Reshaping a minibinder against a DHH family phosphoesterase

The starting design is a helical minibinder of 94 residues that rests its second and fourth helices on the target, a DHH family phosphoesterase from Haloarcula sp. Atlit-7R, or possibly one domain of it. All structures and binding outcomes here are computational predictions, not measurements.

Target sequence: MASATGVLRSHGYRAGDLFVSFSEVGAHEGTTATRLRSAGVDLAVICSKQGDKIRVTARASDQMAQQVSLGATLLPTLADEFGGDGGGHDTAGSATVTGADIDSLIDAVLEILRVELGMTFSEVSC

Starting design: SSEEEFKELKELAAELEAAGFNDEELIDEYLDLAAELFSEAVREGNSELLEKLFQSIKKLAEAADKYGNEEIVEFFEIMAVPYVFEKAKIEERQ

A model of the two together, with the target as the first chain:
């Protein structure tokens, strides 16, 4: 199967009934995030490497966005932490960041969620 | 019904393979229906449909890989994580 390296392109985390997905893709970031949301993911975070920068595309369920707005909280906080720009709407937005890699972005998002929700997310094993 | 939609999904998969994965509109149609069926199976607690759907997507991704189509392969890889999560959740309730 396509995961020849033994490392998945996608990581999942849960806290209670909330599920968060992080994925790295080469293209179609918005469409991919929307499909994950349709499949029931509460926060879909799609990362795409753009030279020295990472473009972060995010979509959230209404439940998630009511507690952590993407445009007001999540994406601007990432941009402040790593350098760059980020924003959008409560349930849909993007950021471009310069000082991060994928792993540091995952850690930062999970920490923001822990602070804002009071919940600790645990990785889902595949 | 979700059974009829699953039959439609398999027909789309056959069309995609017959066209060599070159029809972007048909790819979008397939992926959108697959995501919707996934959500329906989860909402209904239908682990049998969820597993059949996942295996059908996996089979198409294997064929798409031979043709060099990355979008369908990426979709399958991305869906593997929510699949494991949702299937386990359904089975815990049963």
């Amino acid at each position: 199967m396509a995961s020849a390296t033994g490392v998945l392109r996608s990581h999942g985390y849960r806290a209670g009934d909330l599920f968060v997905s992080f994925s790295e893709v080469g293209a179609h970031e918005g469409t991919t995030a929307t499909r994950l949301r349709s499949a029931g993911v509460d926060l879909a975070v799609i990362c795409s490497k753009q030279g020295d920068k990472i473009r972060v595309t995010a979509r959230a369920s209404d439940q998630m966005a009511q507690q952590v707005s993407l445009g007001a909280t999540l994406l601007p906080t990432l941009a402040d932490e790593f350098g760059g720009d980020g924003g959008g709407h409560d349930t849909a937005g993007s950021a471009t960041v310069t000082g991060a890699d994928i792993d540091s972005l995952i850690d930062a998002v999970l920490e923001i969620l822990r602070v804002e929700l009071g919940m600790t997310f645990s990785e889902v094993s595949c | 019904s979700s059974e009829e939609e699953f039959k439609e999904l398999k027909e789309l998969a056959a069309e995609l393979e017959a066209a060599g994965f070159n029809d972007e509109e048909l790819i979008d149609e397939y992926l959108d229906l697959a995501a919707e069926l996934f959500s329906e199976a989860v909402r209904e607690g239908n682990s049998e449909l969820l597993e059949k759907l996942f295996q059908s997507i996996k089979k198409l991704a294997e064929a798409a890989d031979k043709y060099g189509n990355e979008e369908i392969v990426e979709f399958f890889e991305i869906m593997a994580v929510p699949y494991v999560f949702e299937k386990a959740k359904i089975e815990e309730r049963q």

The binder's second helix lies against the target helix bearing Arg35, Ser38 and Ala39. Its fourth helix reaches further, from the target's Arg9 loop across strand residues such as Ser10 and Phe19. Each candidate is made from the best design so far, called the reference, and compared with it.

1. The first candidate changes the binder's Glu86 to Ser and Lys89 to His, residues that only brush the target's Gly40 and Asp17, respectively. What is the predicted verdict on binding? No real change. Neither new side chain keeps a steady contact, and the old ones probably contributed little. The starting design remains the reference.

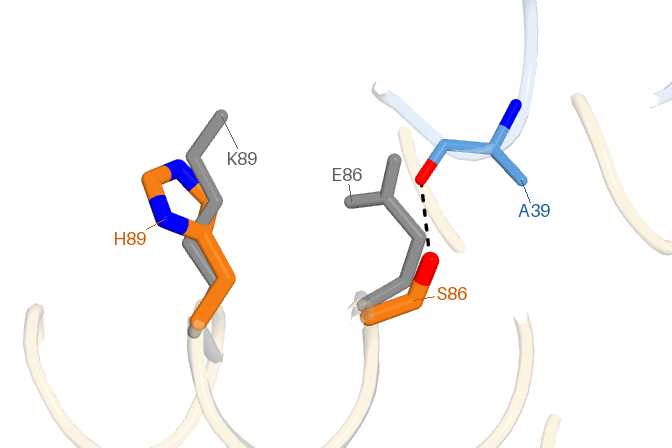
Glu86 to Ser and Lys89 to His near the target's Ala39, with the old binder overlaid on the new pose, old side chains gray, new ones orange and target residues blue. These views use one predicted model apiece and draw its polar contacts as dashes; a bond that most other predictions lack is treated as absent in the text.

2. Next come Ala64 to Gly, in the binder's third helix with no steady target contact, and Pro82 to Thr, where the proline rests on the target's Phe19 and Val41. Is predicted binding better, worse or the same? Worse. No reliable bound arrangement emerges, and both replacements are dropped. Glycine can loosen a helix and threonine brings a hydroxyl to a greasy patch, so either could be responsible.

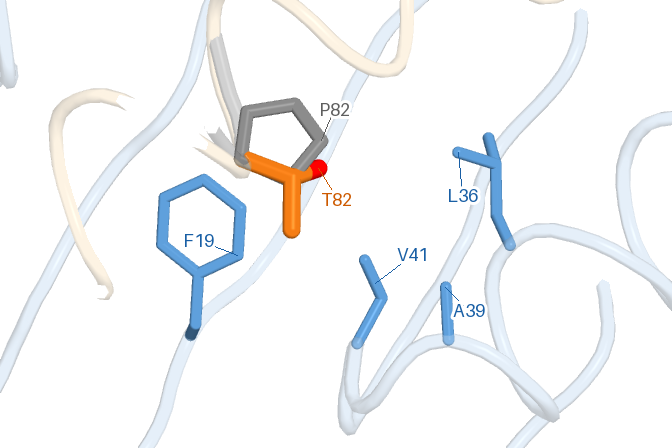
Pro82 to Thr, with the target's Phe19, Leu36, Ala39 and Val41.

3. The binder's Phe75 leans on the target's Arg35, while Val84 grazes the target's Ser125 and Cys126. Does changing Phe75 to Trp and Val84 to Thr improve on the reference? No, it is a predicted step backward, and neither is kept. The binder's placement is too uncertain to read contacts from. The larger ring may not fit, or threonine may be too polar.

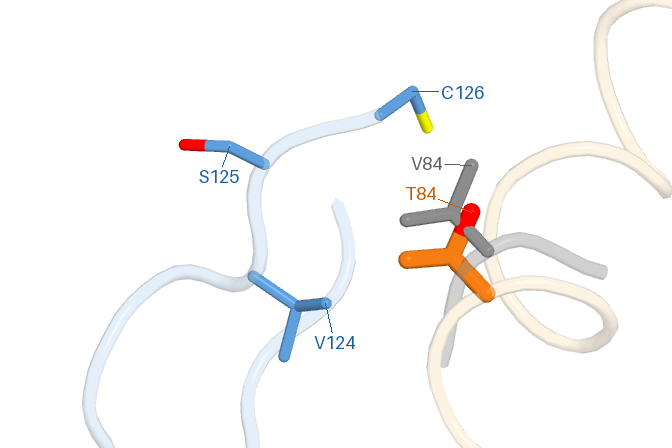
Val84 to Thr, with the target's Val124, Ser125 and Cys126.

4. The binder's Val81 nestles against the target's Ser10, Phe19 and Cys126. Would Val81 to Met enhance affinity, reduce it or be neutral? The prediction is neutral. Methionine reaches the target's tail at Val124, Ser125 and Cys126 but leaves Ser10 and Phe19, which looks like an even trade. Valine stays.

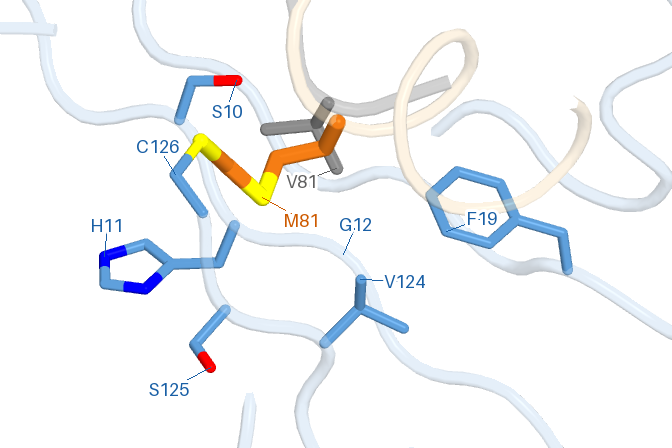
Val81 to Met, with target residues including Ser10, Phe19, Val124 and Cys126.

5. This candidate changes the binder's Glu71 to Gln and Glu86 to His. Glu71 touches the target's His28 and forms a salt bridge with its Arg35, while Glu86 skims its Gly40. What is the expected effect? Binding is expected to be far stronger, and this becomes the reference. The binder shifts, His86 hydrogen bonds to the backbone of the target's Ala39, and Gln71 has no steady contact. The new bond may help, as may shedding negative charge against an acidic target, but the replacements cannot be credited separately.

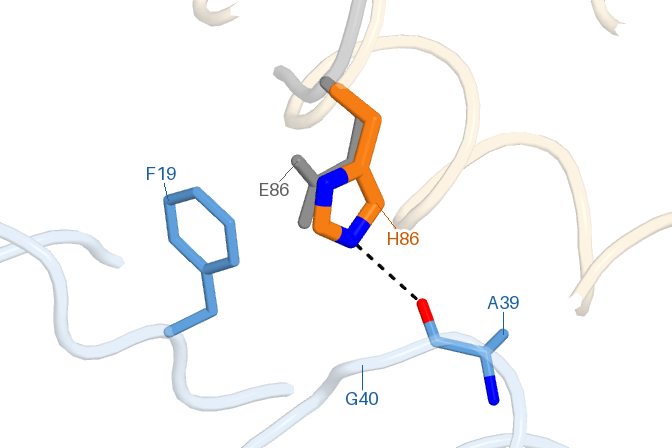
Glu86 to His, with the target's Phe19, Ala39 and Gly40.

6. The binder's Ser39 sits against the target's Ser38 and hydrogen bonds to its backbone. How does binding shift, if at all, with Ser39 to Ala? It shifts upward in the prediction, and the replacement is kept. Alanine still touches the target's Ser38 as the binder moves again, bringing its Val42 onto the target's Ala39 and its Glu74 onto the target's Val25. A small, helix-favoring side chain, or the seating it allows, seems worth more than the hydrogen bond.

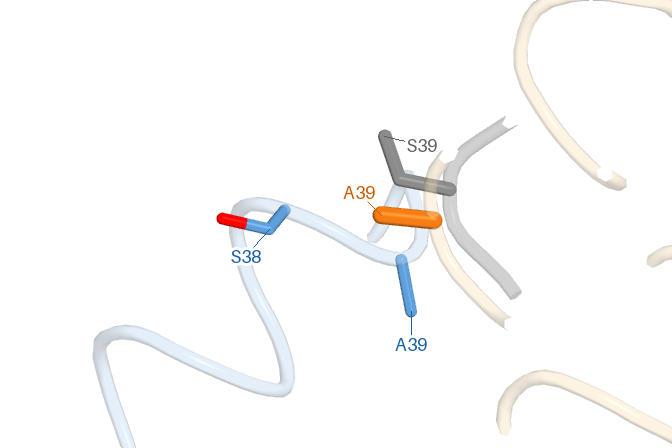
Ser39 to Ala in the binder, with the target's Ser38 and Ala39.

7. The binder's Leu31 now makes only glancing contact with the target's Arg35, and Val84 lies on the target's Val124 and Cys126. What is the verdict on Leu31 to Met with Val84 to Ala? Favorable: binding is predicted to be stronger, and both carry forward. Met31 is just as marginal, and Ala84 retains only Cys126. Alanine suits a helix better than valine does, but the contacts themselves do not explain the gain.

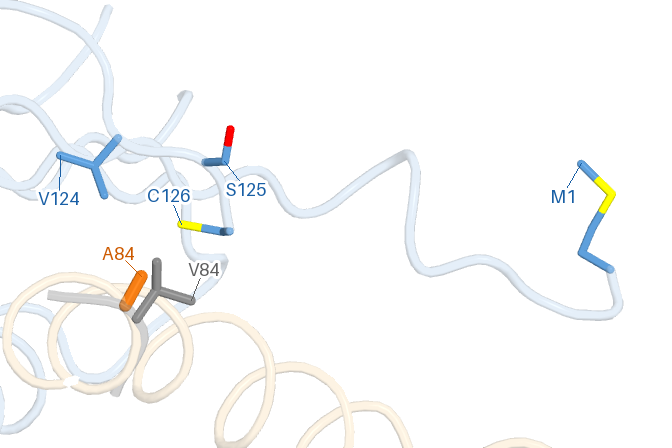
Val84 to Ala, with the target's Met1, Val124, Ser125 and Cys126.

8. Here the binder's Glu74, which rests on the target's Val25, changes to Asp, and Ala84, against the target's Cys126, changes to Met. Is modelled binding better, worse or the same? Far worse, so the reference stands. Asp74 leaves Val25 for a salt bridge with the target's Arg9, Met84 stays on Cys126, and the binder's Phe85 loses the target's Gly12 and Tyr13. Shorter reach at 74 or added bulk at 84 could be unseating the helix.

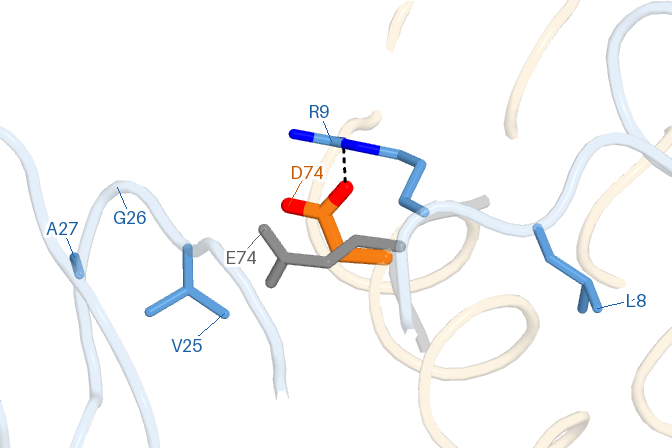
Glu74 to Asp, with target residues including Arg9, Val25 and Gly26.

9. In the binder's second helix, Tyr30 has no steady target contact and Val42 touches the target's Ala39. Are Tyr30 to Phe and Val42 to Ala an improvement? No, predicted binding is on par, and neither is adopted. Neither new residue holds onto the target, but the binder's Ala39 now meets the target's Ala39, perhaps making up for the valine.

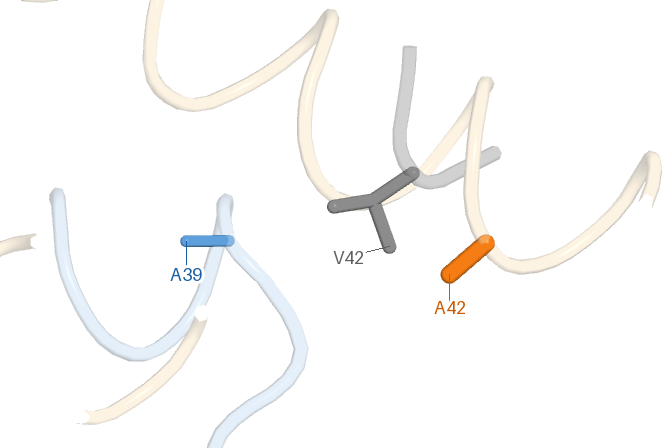
Val42 to Ala, with the target's Ala39.

10. The binder's Ile78 sits on the target's Thr32 and Leu36, while Ala88 just reaches the target's Arg14. Would Ile78 to Ala with Ala88 to Gln enhance affinity, reduce it or be neutral? The pair is predicted to enhance it and becomes the reference. Ala78 keeps Leu36 and makes a backbone hydrogen bond with the target's Ser10. Gln88 hydrogen bonds to Arg14 and lies against it and the target's Val124. The binder's Glu70 also pairs with the target's Arg9, and its Gln71 bonds to the target's His28. Less bulk may let the helix settle while glutamine spans a gap, though their shares are unknown.

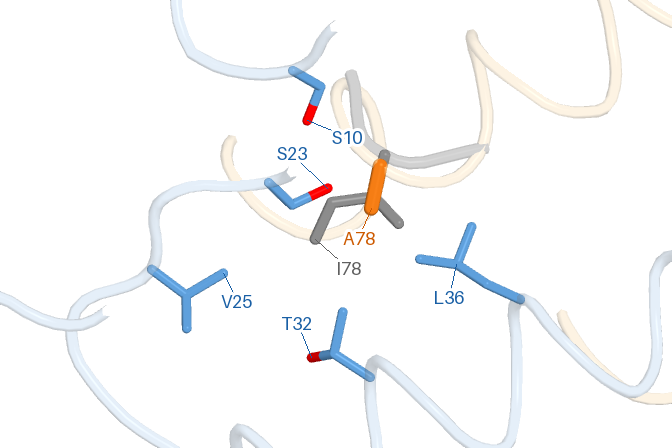
Ile78 to Ala, with target residues including Ser10, Thr32 and Leu36.

11. The binder's Arg43 brushes the target's Ser38, and its Glu92 forms a salt bridge with the target's Arg14. What should we expect from Arg43 to Asp with Glu92 to Ala? Binding is expected to diminish sharply, and both are discarded. Neither new residue keeps a steady contact, and the binder's Gln88 no longer lies against Arg14. Losing the salt bridge is a plausible cause, although the charge reversal at 43 may also matter.

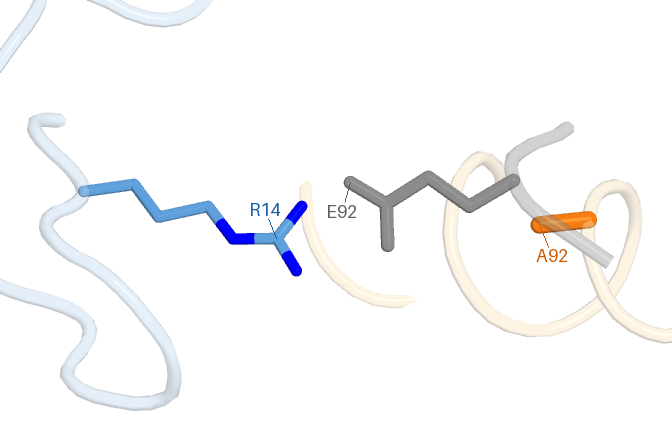
Glu92 to Ala, with the target's Arg14.

12. The binder's Val81 now touches the target's Ser10, His11, Gly12, Ser21 and Cys126, and Pro82 touches the target's Leu36, Ala39 and Val41. How does binding shift with Val81 to Pro and Pro82 to Val? Downward, by prediction, so the swap is not kept. Pro81 gives up Gly12 and Ser21, while Val82 trades Leu36 for the target's Phe19. Proline cannot donate a backbone hydrogen bond, so moving it may change how the helix bends.

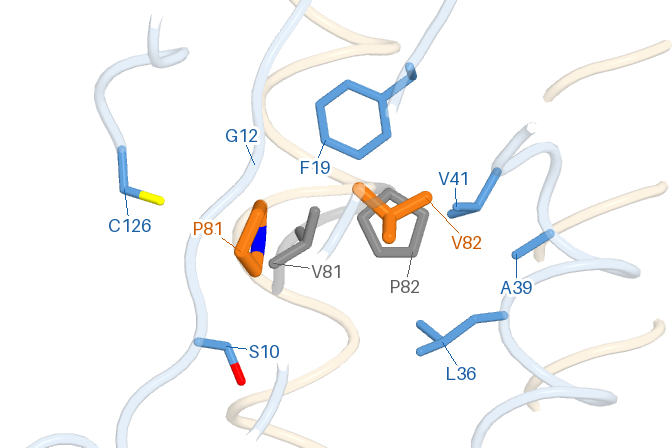
Val81 to Pro and Pro82 to Val, with target residues including Ser10, Gly12, Phe19, Leu36 and Val41.

13. The binder's Ala35 rests on the target's Arg35, and its Ala80 on the target's Val7. What is the verdict on Ala35 to Ser with Ala80 to Ile? Unfavorable: predicted binding is much weaker, and the reference is unchanged. Ser35 keeps its contact, but Ile80 meets the target's Cys126 instead of Val7, and the binder's Glu77 loses Val7 too. Isoleucine may be too bulky here, though serine could share the blame.

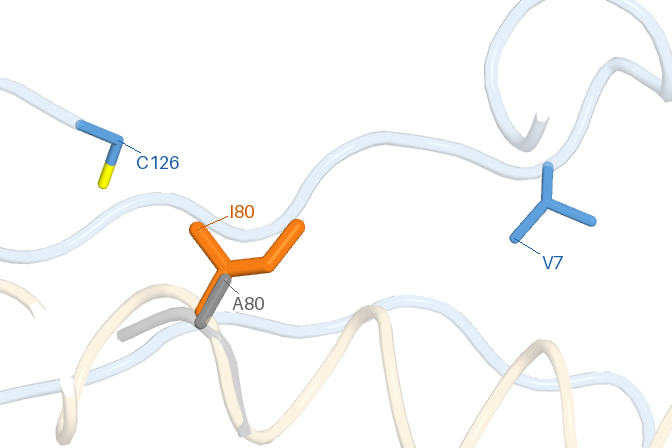
Ala80 to Ile, with the target's Val7 and Cys126.

14. This candidate pairs the binder's Ala35 to Ser, facing the target's Arg35, with Pro82 to Val, facing the target's Leu36, Ala39 and Val41. Is predicted binding better, worse or the same? Worse, and neither is retained. Ser35 stays on Arg35, while Val82 again exchanges Leu36 for the target's Phe19. The drop is milder than in candidate 13, hinting that Ile80 was costly there.

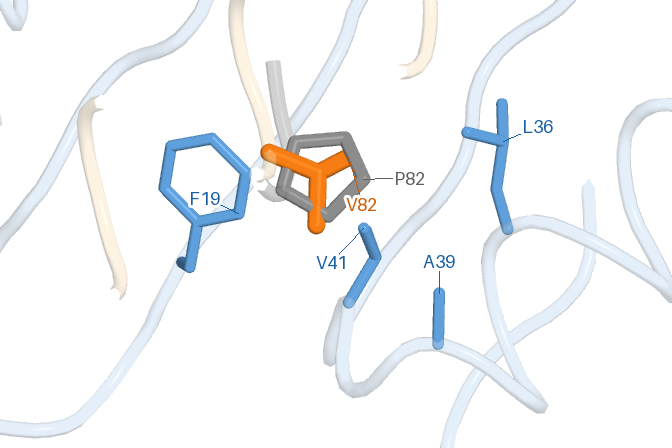
Pro82 to Val, with the target's Phe19, Leu36, Ala39 and Val41.

15. Lys7, in the binder's first helix, has no steady target contact, and the binder's Val42 now only grazes the target's Ala39. Do Lys7 to Glu and Val42 to Ala improve on the reference? No, the prediction puts them on par, and they are set aside. Neither new residue engages the target. Together with candidate 9, this suggests that Val42 is dispensable.

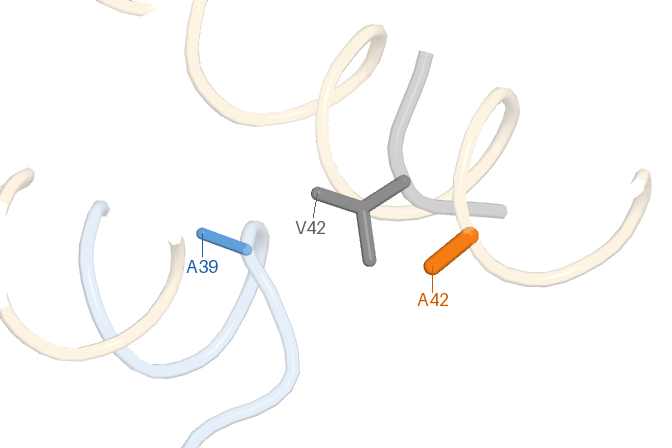
Val42 to Ala, with the target's Ala39.

16. Does the binder's Pro82 to Val alone, where proline meets the target's Leu36, Ala39 and Val41, enhance affinity, reduce it or leave it unchanged? It is predicted to reduce it, so proline stays. Valine again favors the target's Phe19 over Leu36, and further along the helix the binder's Gln71 and Glu77 lose the target's His28 and Val7, respectively. Proline's shape probably helps seat the whole helix. This replacement alone could account for the declines in candidates 12 and 14.

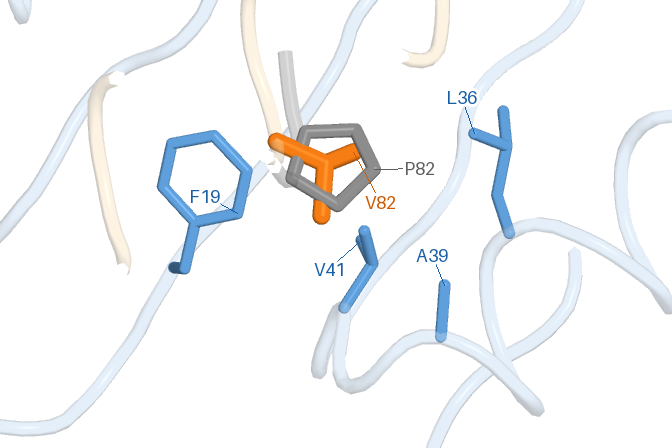
Pro82 to Val on its own, with the target's Phe19, Leu36, Ala39 and Val41.

The best design is candidate 10, with a confidently modelled interface and far stronger predicted binding than the start. It carries Leu31 to Met, Ser39 to Ala, Glu71 to Gln, Ile78 to Ala, Val84 to Ala, Glu86 to His and Ala88 to Gln.

Final design: SSEEEFKELKELAAELEAAGFNDEELIDEYMDLAAELFAEAVREGNSELLEKLFQSIKKLAEAADKYGNEQIVEFFEAMAVPYAFHKQKIEERQ

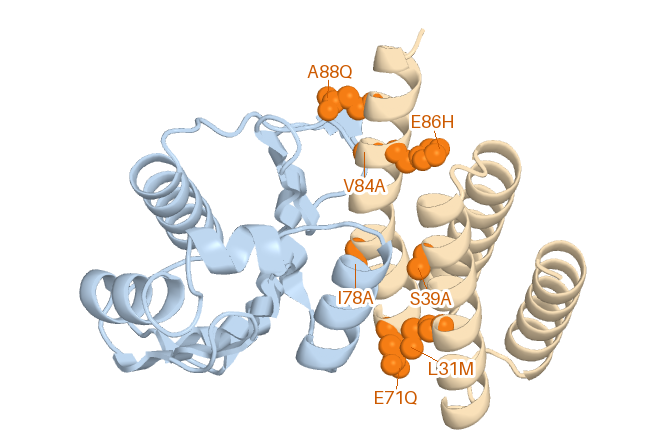
The final complex, with the target pale blue, the binder pale orange and side chains that differ from the start shown as orange spheres.

So what does this target want? The predictions favor a close-fitting fourth helix with a nonpolar middle: alanines at binder positions 78, 80 and 84, valine or methionine at 81, Pro82 against the target's Leu36 and Val41, and Phe85 spread over the strands around the target's Phe19. Polar side chains flank this patch. At one end, the binder's Glu70, Glu74 and Glu77 pair with the target's Arg9, and Gln71 bonds to its His28. At the other, the binder's Gln88 and Glu92 hold the target's Arg14. The target's Arg35 is met by the binder's Asp32, Ala35 and Phe75, and its Ser38 prefers alanine to serine at binder position 39.

The clearest thing to avoid is replacing the binder's Pro82. With less certainty, because each was tried alongside another replacement, the predictions also discourage bulk at 80 and 84, tryptophan at 75, shortening Glu74 and removing the charge of Glu92.